Mutating a nanobody against the toxin YoeB

Target, YoeB from the Parcubacteria group: MLIIYPSKKFEKSYKQLPKQIKIKAKQKDLIFRENPFDSRLKTHKLKGELKECYAYSVDYSYRVLFHFINRKTVLYLDIGTHRIYQ

Starting nanobody: QVQLVESGGGLVRTGGSLRLSCAASGSSFFVLDMKWYRQAPGLQREWIATITVIGRVNYASSVEGRFTGSRENEETVYLYLNNLEPEDTAVYYCEVYVLKGGRTYWGQGTQVTVSS

A model of the two together, with the target as the first chain:
């Protein structure tokens, strides 16, 4: 089971989410902790300036941006719509 | 985009202590490991400590047991220098790796001078 460290940016972005998205994010977080590449997450590696990062889907619009610190530990960088990639 | 400021250097007697700090500033960046180096006159820059983003600290053998690193938050680290000796006299530098863009940044350095 993965260890998750939320960044300050992630925490701030999370607090601003709609309540329905917070509920979905909690459900997806549980799936992620068990298997970060579970097909329900649609986890993918990013390109360009964020090439050391990955994202998974909370729903159609919302994503979690993250970085693997090691094989058991993940840093959550941000959560939100596609604007989080900028 | 990212600026580093080291502080806390100064003149201290042999056996004394100092606390150095390094603060990264800027927006839209994710700072990972922060490292401390030093450079004495006429010598090559020497790695002395790495403070990981989760707060673990690794030390060079030359300072282990005397120096202690810590991380206050994502952007700020400290280096506690204890039992200082004249050979610890150097400019102390902070280096960070910033995740976005994959860039390394250095601070200006802070002078530590240890008198007998």
């Amino acid at each position: 089971m993965l260890i998750i460290y939320p960044s300050k940016k992630f925490e701030k972005s999370y607090k601003q989410l709609p309540k329905q998205i917070k509920i979905k994010a909690k459900q997806k977080d549980l799936i992620f902790r068990e298997n970060p590449f579970d097909s329900r997450l649609k986890t993918h590696k990013l390109k360009g300036e964020l090439k050391e990062c990955y994202a998974y889907s909370v729903d159609y619009s919302y994503r979690v941006l993250f970085h693997f610190i090691n094989r058991k530990t993940v840093l959550y960088l941000d959560i939100g719509t596609h604007r989080i990639y900028q | 985009q990212v600026q580093l400021v080291e502080s806390g250097g100064g003149l201290v007697r042999t056996g004394g202590s100092l606390r150095l700090s390094c603060a990264a500033s800027g927006s839209s960046f994710f700072v990972l490991d922060m490292k401390w180096y030093r450079q004495a006159p006429g010598l090559q820059r020497e790695w002395i400590a790495t403070i990981t983003v989760i707060g673990r600290v690794n030390y060079a053998s030359s300072v282990e047991g005397r120096f202690t690193g810590s991380r206050e938050n994502e952007e700020t680290v400290y280096l506690y220098l204890n039992n200082l000796e004249p050979e610890d006299t150097a400019v102390y530098y902070c280096e960070v790796y910033v995740l976005k863009g994959g860039r390394t940044y250095w601070g200006q350095g802070t002078q530590v001078t240890v008198s007998s």

The site on the target combined strand residues (Tyr5, Leu65, His67, Ile69, Leu75, Leu77), the loop from Glu49 to Cys53, the stretch from Ser7 to Lys9, and the C-terminal Ile84 to Gln86. The nanobody met it with all three CDRs and framework Glu74. Numbering runs sequentially along each chain, and every mutated residue belongs to the nanobody. All structures and outcomes here were computed, and none was measured.

Round 1 combined Phe30 to Gln and Leu32 to Val in CDR1 with Tyr97 to Phe and Gly102 to Ala in CDR3. Phe30 had rested against target Lys9 and Leu77, and Leu32 against His67. Tyr97 had hydrogen bonded to target Glu52, which Gly102 only grazed. The set was predicted to be severely damaging, with no reliable binding pose. Losing the Phe30 ring or the Tyr97 hydroxyl could have mattered, but neither was tested alone.

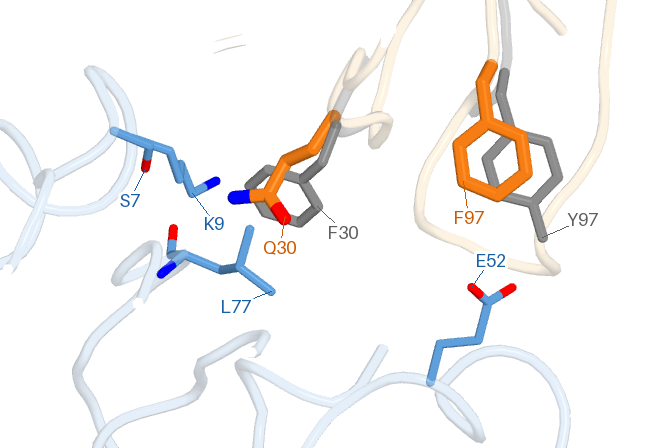
Tyr97 to Phe and Phe30 to Gln, overlaid on the earlier pose near target Lys9, Glu52 and Leu77, with old side chains gray, new ones orange and target residues blue. Throughout, dashed lines are the polar contacts of just the one model drawn; some don't hold up in repeat predictions, and the text doesn't count them.

Round 2 changed only Leu99 to Lys. This CDR3 leucine had nestled among target Glu52, Cys53, His67 and Leu77. The modelled interface deteriorated sharply, and the nanobody could no longer be placed with confidence. Even with Glu52 nearby, burying a charge in this partly hydrophobic spot was probably too costly.

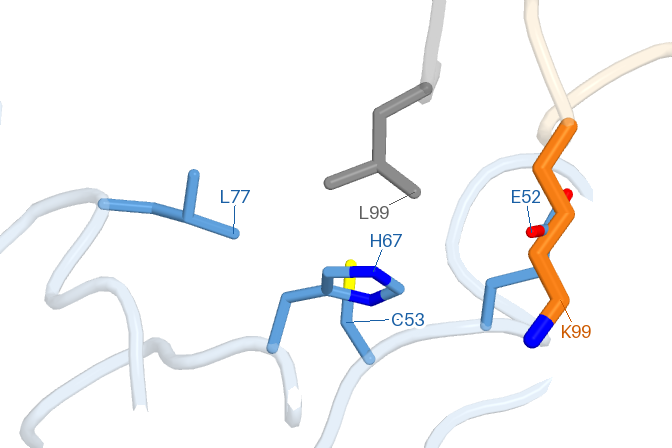
Leu99 to Lys, overlaid on the earlier pose among target Glu52, Cys53, His67 and Leu77.

In round 3, Leu99 to Lys came with Ile54 to Phe, Tyr97 to Arg and Gly101 to Lys. Ile54 in CDR2 had touched target Tyr5, Tyr97 had bonded to Glu52, and Gly101 had made a backbone-to-backbone hydrogen bond with Glu49. The combination was predicted to be highly damaging and gave no credible pose. Lys99 had done as much alone, so little could be learned about its companions.

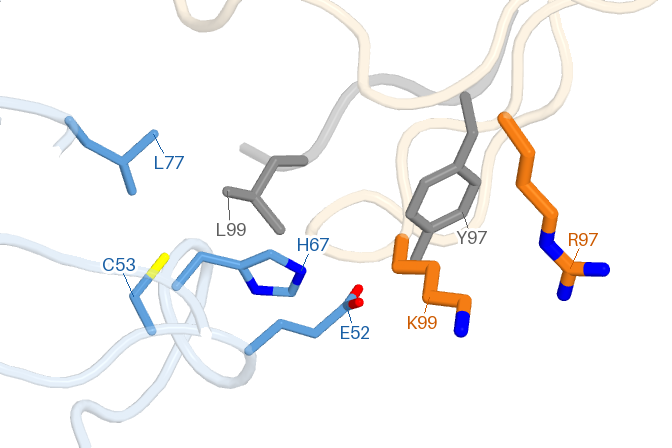
Leu99 to Lys and Tyr97 to Arg, overlaid on the earlier pose near target Glu52, Cys53, His67 and Leu77.

Round 4 tried Ile54 to Val, shortening the side chain that lay against target Tyr5. This was predicted to be tolerated, with no clear gain, so the starting sequence was retained. Valine still reached Tyr5, suggesting that isoleucine's extra carbon contributed little.

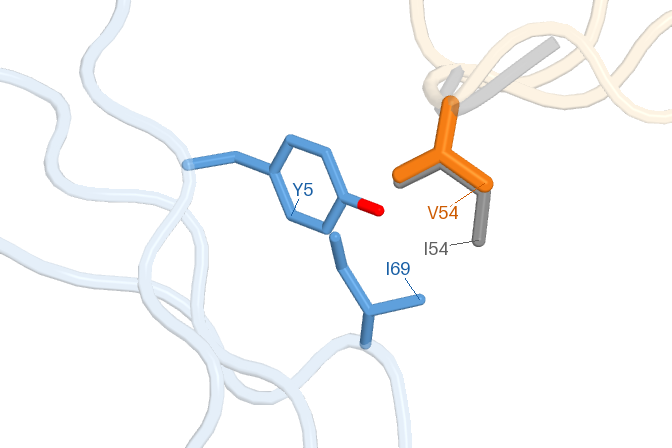
Ile54 to Val beside target Tyr5 and Ile69.

Round 5 made three mutations: Ser28 to Asn in CDR1, Arg56 to Glu in CDR2, and Gly102 to Ser. Ser28 and Arg56 had no lasting contact with the target, and Gly102 just brushed its Glu52. The modelled interface improved, and this became the best design so far. Asn28 hydrogen bonded to target Lys9 and Ser102 to Glu52, while Glu56 made no steady contact. Small polar groups meeting charged partners plausibly helped, although the credit could not be divided.

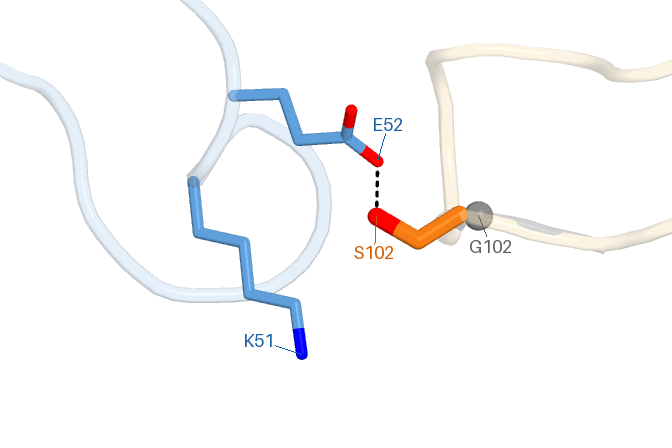
Gly102 to Ser beside target Lys51 and Glu52.

Round 6 added Lys100 to Arg in CDR3, where the lysine had lain along target Glu49 and Leu50. The mutation was predicted to be advantageous and was carried forward. Arginine kept that packing, formed a salt bridge with Glu49 and hydrogen bonded to the backbone of target Gln86. Its broad guanidinium group probably spanned the loop and the C-terminus better than a single amine could.

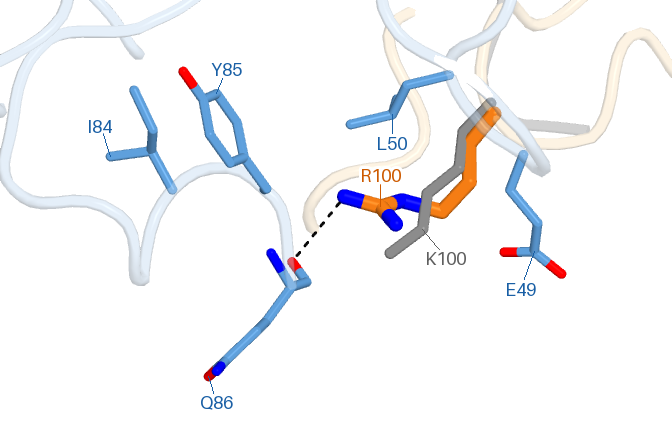
Lys100 to Arg among target Glu49, Leu50, Ile84, Tyr85 and Gln86.

Round 7 brought Phe30 to Tyr, Val31 to Ile and Leu32 to Tyr. In the best design so far, Phe30 sat on target Leu65 and Leu77, Leu32 sat on His67, and Val31 had no regular partner. The modelled interface deteriorated greatly, leaving no dependable pose. Enlarging three consecutive side chains may have crowded CDR1 against the target's strands.

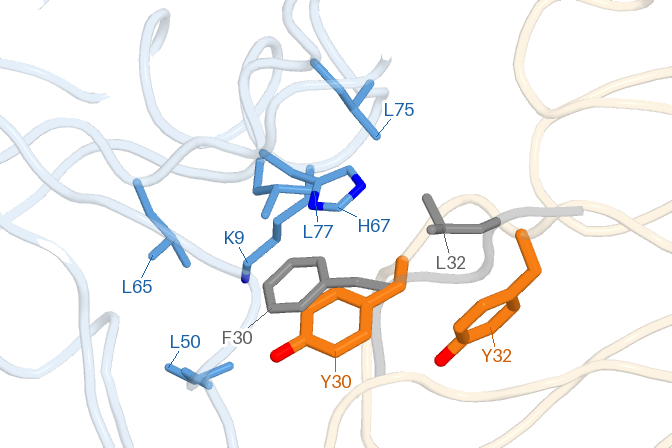
Phe30 to Tyr and Leu32 to Tyr, overlaid on the earlier pose near target Leu65, His67, Leu75 and Leu77.

Round 8 combined Asn28 to His, Tyr97 to Thr, Leu99 to Tyr and Arg100 to Ser. Asn28 now only skimmed target Lys9, while the three CDR3 residues engaged Glu52, the hollow by His67 and Leu77, and Glu49, Leu50 and Gln86, respectively. Heavy damage was predicted, and no convincing complex emerged. Too much of the CDR3 contact surface had changed to single out a cause.

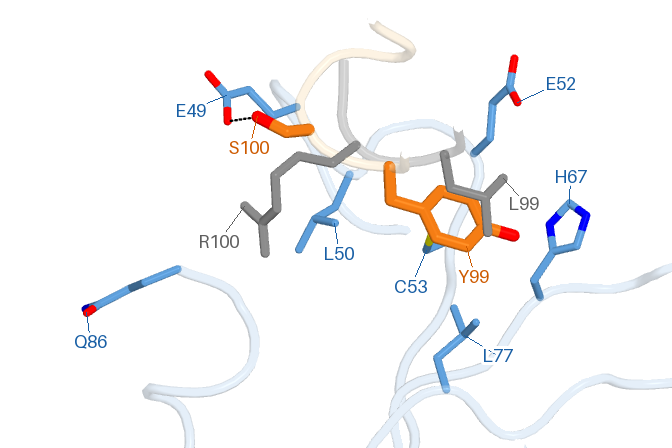
Leu99 to Tyr and Arg100 to Ser near target Glu49, Leu50, Glu52, His67, Leu77 and Gln86.

Round 9 tested Leu32 to Tyr alone, replacing the leucine that touched target His67. It was predicted to be strongly damaging, with the pose again uncertain. With Phe30 and the other neighbours unchanged, there may have been no room for the larger ring.

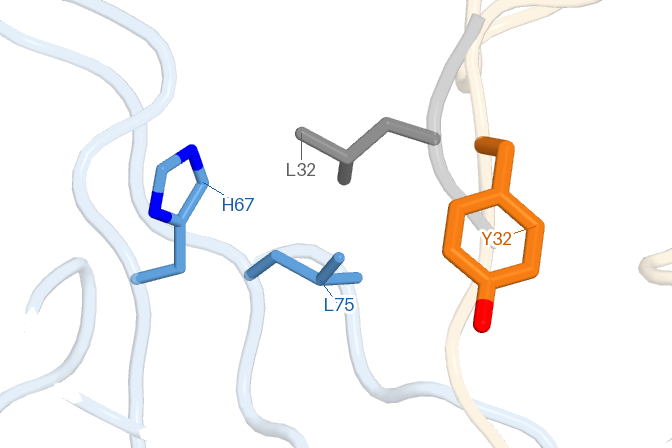
Leu32 to Tyr, overlaid on the earlier pose beside target His67 and Leu75.

Round 10 grouped Leu32 to Arg, Leu99 to Gln and Ser102 to Thr. Both leucines had contacted target His67, and the serine had bonded to Glu52. The modelled interface deteriorated badly and no pose could be trusted. Putting charged and polar groups in place of two packing leucines was a plausible cause, though the threonine could also have contributed.

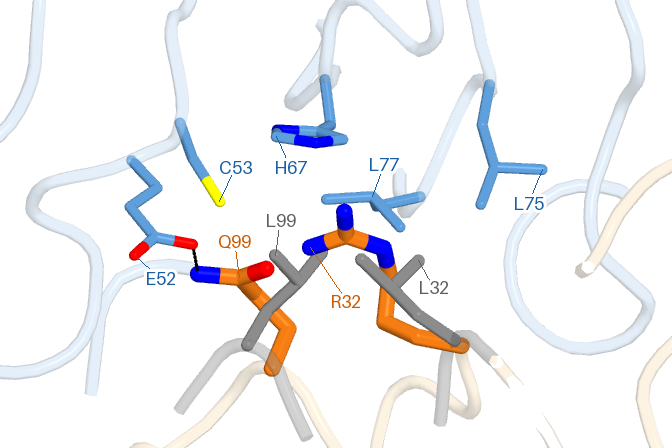
Leu99 to Gln and Leu32 to Arg near target Glu52, His67, Leu75 and Leu77.

Round 11 comprised Leu32 to Phe, Ile54 to Val, Arg100 to Lys and Ser102 to Asn. The outgoing residues had met target His67, Tyr5, the Glu49 loop with Gln86, and Glu52, in that order. The prediction was of major damage, without a settled pose. Val54 and Lys100 had each appeared in designs that still docked, so suspicion fell mainly on Phe32, Asn102 or the combination.

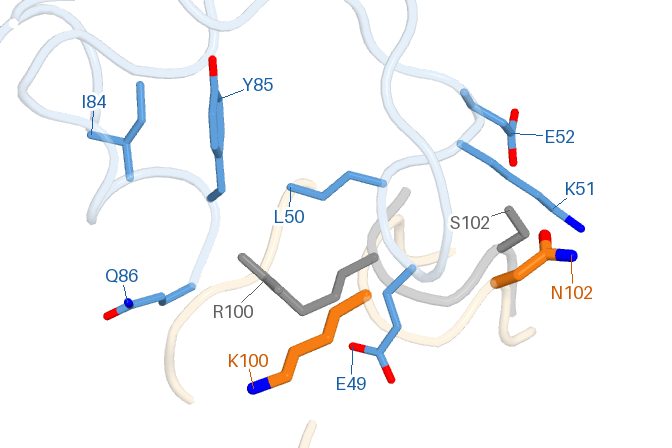
Arg100 to Lys and Ser102 to Asn, overlaid on the earlier pose near target Glu49, Leu50, Glu52 and Gln86.

Round 12 joined Phe30 to His and Leu32 to Tyr with Thr52 to Ser in CDR2 and Val98 to Thr in CDR3. Phe30 had covered target Leu65 and Leu77, and Leu32 had touched His67; the other two had no consistent contact. The modelled interface improved, and all four mutations entered the best design so far. His30 kept both leucine contacts. Tyr32 hydrogen bonded to target His67 and lay against His67, Ile69 and Leu75, and the nanobody's Val53 also reached Leu75.

Tyr32 had been predicted to be damaging alone, so its effect depended on its companions. The smaller ring at position 30 may have made room for it. However, the nanobody's Ser52 and Thr98, though still not engaging the target, could have shifted the loops.

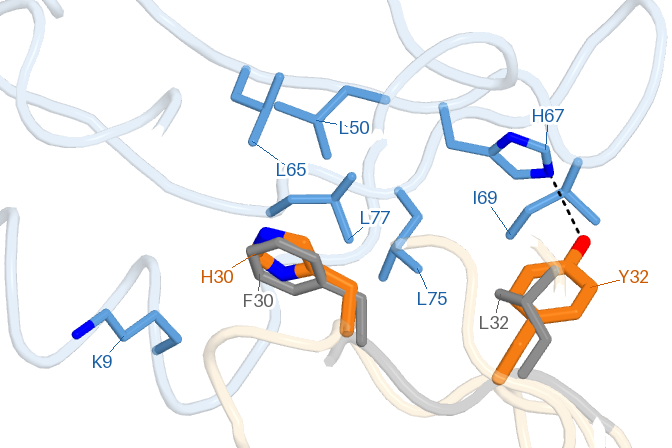
Phe30 to His and Leu32 to Tyr against target Leu65, His67, Ile69, Leu75 and Leu77.

Round 13 isolated Leu99 to Gln, at a position now touching target Glu52, His67 and Leu77. This was predicted to be very damaging, and a well-defined pose was lost. Glutamine is uncharged and close to leucine in size, which suggested that the spot needed hydrophobic character.

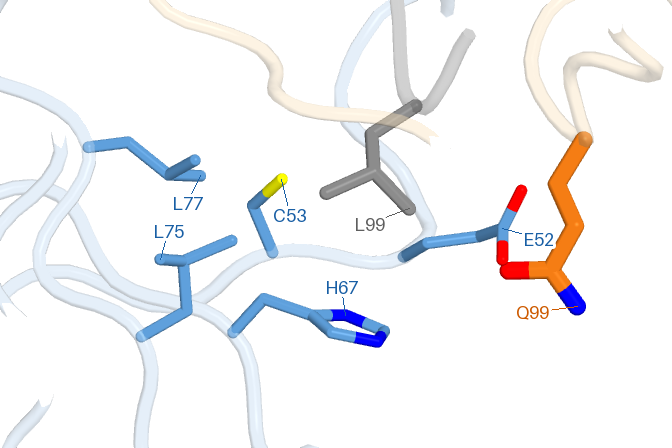
Leu99 to Gln, overlaid on the earlier pose among target Glu52, His67 and Leu77.

Round 14 introduced Ser27 to Asp in CDR1, Tyr97 to Glu and Ser102 to Phe. Ser27 had been in faint contact with target Lys9, and the other two had hydrogen bonded to Glu52. The modelled interface deteriorated markedly. Asp27 and Glu97 found no steady partner, while Phe102 leaned on target Lys51 and Glu52. The nanobody's Tyr32 and Val53 lost target Leu75, and Leu99 lost Glu52. Removing both hydroxyls and placing an acid near Glu52 probably loosened the fit.

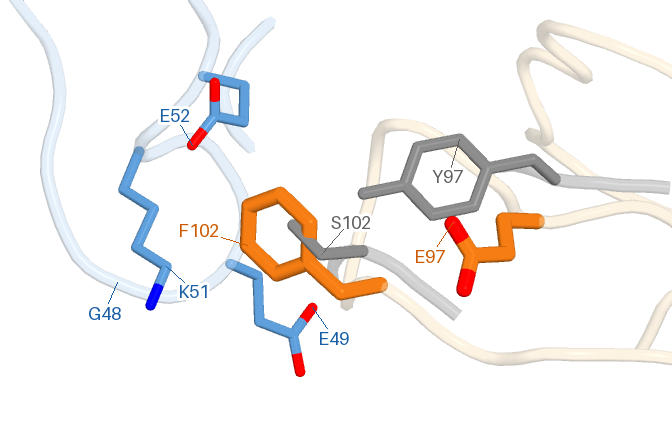
Ser102 to Phe and Tyr97 to Glu near target Glu49, Lys51 and Glu52.

Round 15 was Gly101 to Met. The glycine's backbone had hydrogen bonded to both the backbone and the side chain of target Glu49. The mutation was predicted to be deeply damaging. Methionine kept the backbone pairing and packed against Glu49, but the other bond disappeared, as did the contact of the nanobody's Val53 with target Leu75. The turn may have needed glycine's flexibility; the contacts alone did not explain so large a drop.

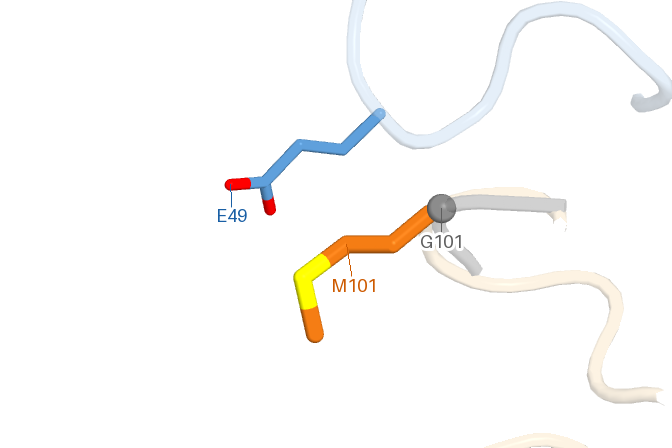
Gly101 to Met beside target Glu49.

Round 16 tested Ser102 to Thr alone, at the hydroxyl bonded to target Glu52. The modelled interface deteriorated, plainly but not drastically. Threonine rested against target Lys51 and Glu52 without the hydrogen bond. Arg100 gained a bond to the target's Ile84 backbone, but His30 lost Leu65, Leu99 lost Glu52, and Gly101 lost its bond to the Glu49 side chain. The added methyl probably misaligned the hydroxyl and nudged the loop.

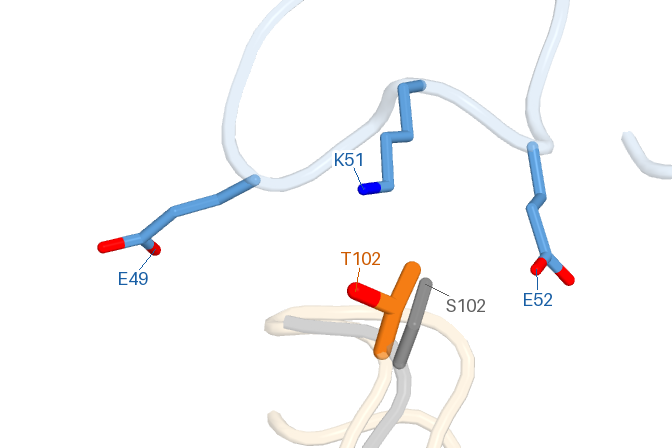
Ser102 to Thr near target Glu49, Lys51 and Glu52.

Round 17 made Leu99 to Gly, removing the side chain that lay among target Glu52, His67 and Leu77. Severe damage was predicted, with no clear docking position. Together with the lysine and glutamine results, this implied that the space had to be filled with something nonpolar.

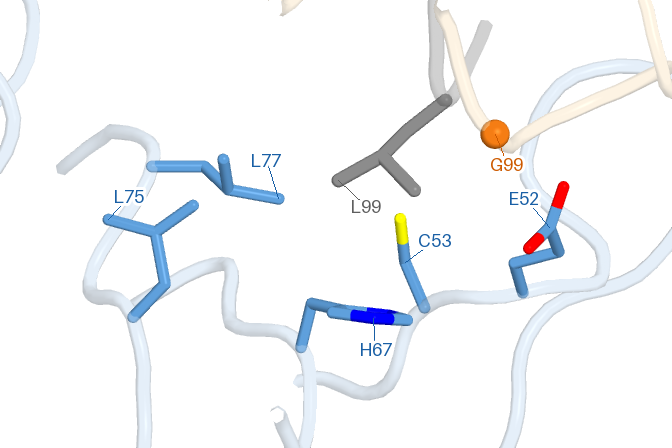
Leu99 to Gly, overlaid on the earlier pose among target Glu52, His67 and Leu77.

Round 18 combined Val53 to Gln, Ser102 to Gly and Arg103 to Lys. Val53 had packed against target Ile69 and Leu75, Ser102 had bonded to Glu52, and Arg103 had hardly reached Glu49. The modelled interface deteriorated steeply and yielded no reliable pose. Earlier designs had docked with Gly102, making the polar glutamine on a hydrophobic patch the likelier culprit, though it was not isolated.

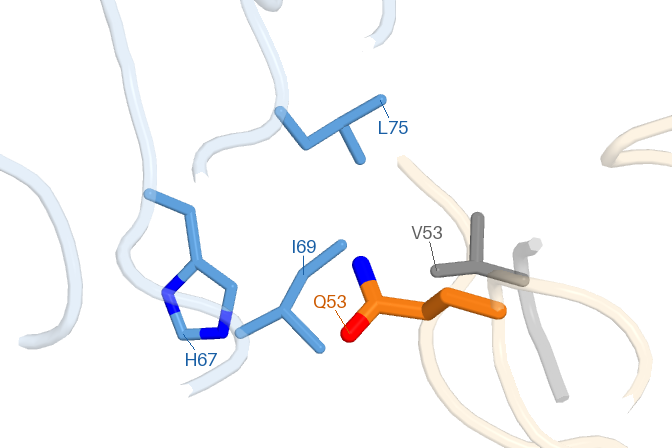
Val53 to Gln near target His67, Ile69 and Leu75.

The best design overall was that of round 12, with a confidently modelled interface and predicted binding far better than the start. It carried Ser28 to Asn, Phe30 to His, Leu32 to Tyr, Thr52 to Ser, Arg56 to Glu, Val98 to Thr, Lys100 to Arg and Gly102 to Ser.

Final nanobody: QVQLVESGGGLVRTGGSLRLSCAASGSNFHVYDMKWYRQAPGLQREWIATISVIGEVNYASSVEGRFTGSRENEETVYLYLNNLEPEDTAVYYCEVYTLRGSRTYWGQGTQVTVSS

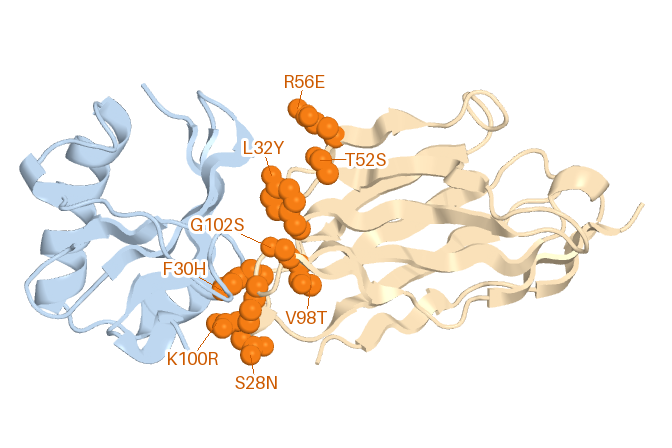
The final complex, with the target pale blue, the nanobody pale orange and side chains that differ from the start as orange spheres.

Against this target, the predictions favored nonpolar and aromatic packing on the strands, flanked by polar contacts. Leucine at nanobody position 99, against target His67 and Leu77, was the clearest requirement. His30 covered target Leu65 and Leu77, Val53 covered Ile69 and Leu75, and either isoleucine or valine at 54 served for Tyr5. Tyr32 suited target His67, but only in the company of the other round 12 mutations.

Along the target's acidic loop, the predictions favored hydroxyls from Tyr97 and Ser102 for Glu52, and glycine at 101 for backbone bonds to Glu49. Arginine was preferred over lysine at 100, where it held target Leu50 and the Gln86 backbone, although its salt bridge was absent from the final model. Framework Glu74 and Glu75, never varied, engaged target Lys8 through a backbone hydrogen bond and a salt bridge, respectively. The changes to avoid, on these predictions, were a charged, polar or missing side chain at 99, added bulk at 101 or 102, and a larger residue at 32 with its surroundings unchanged.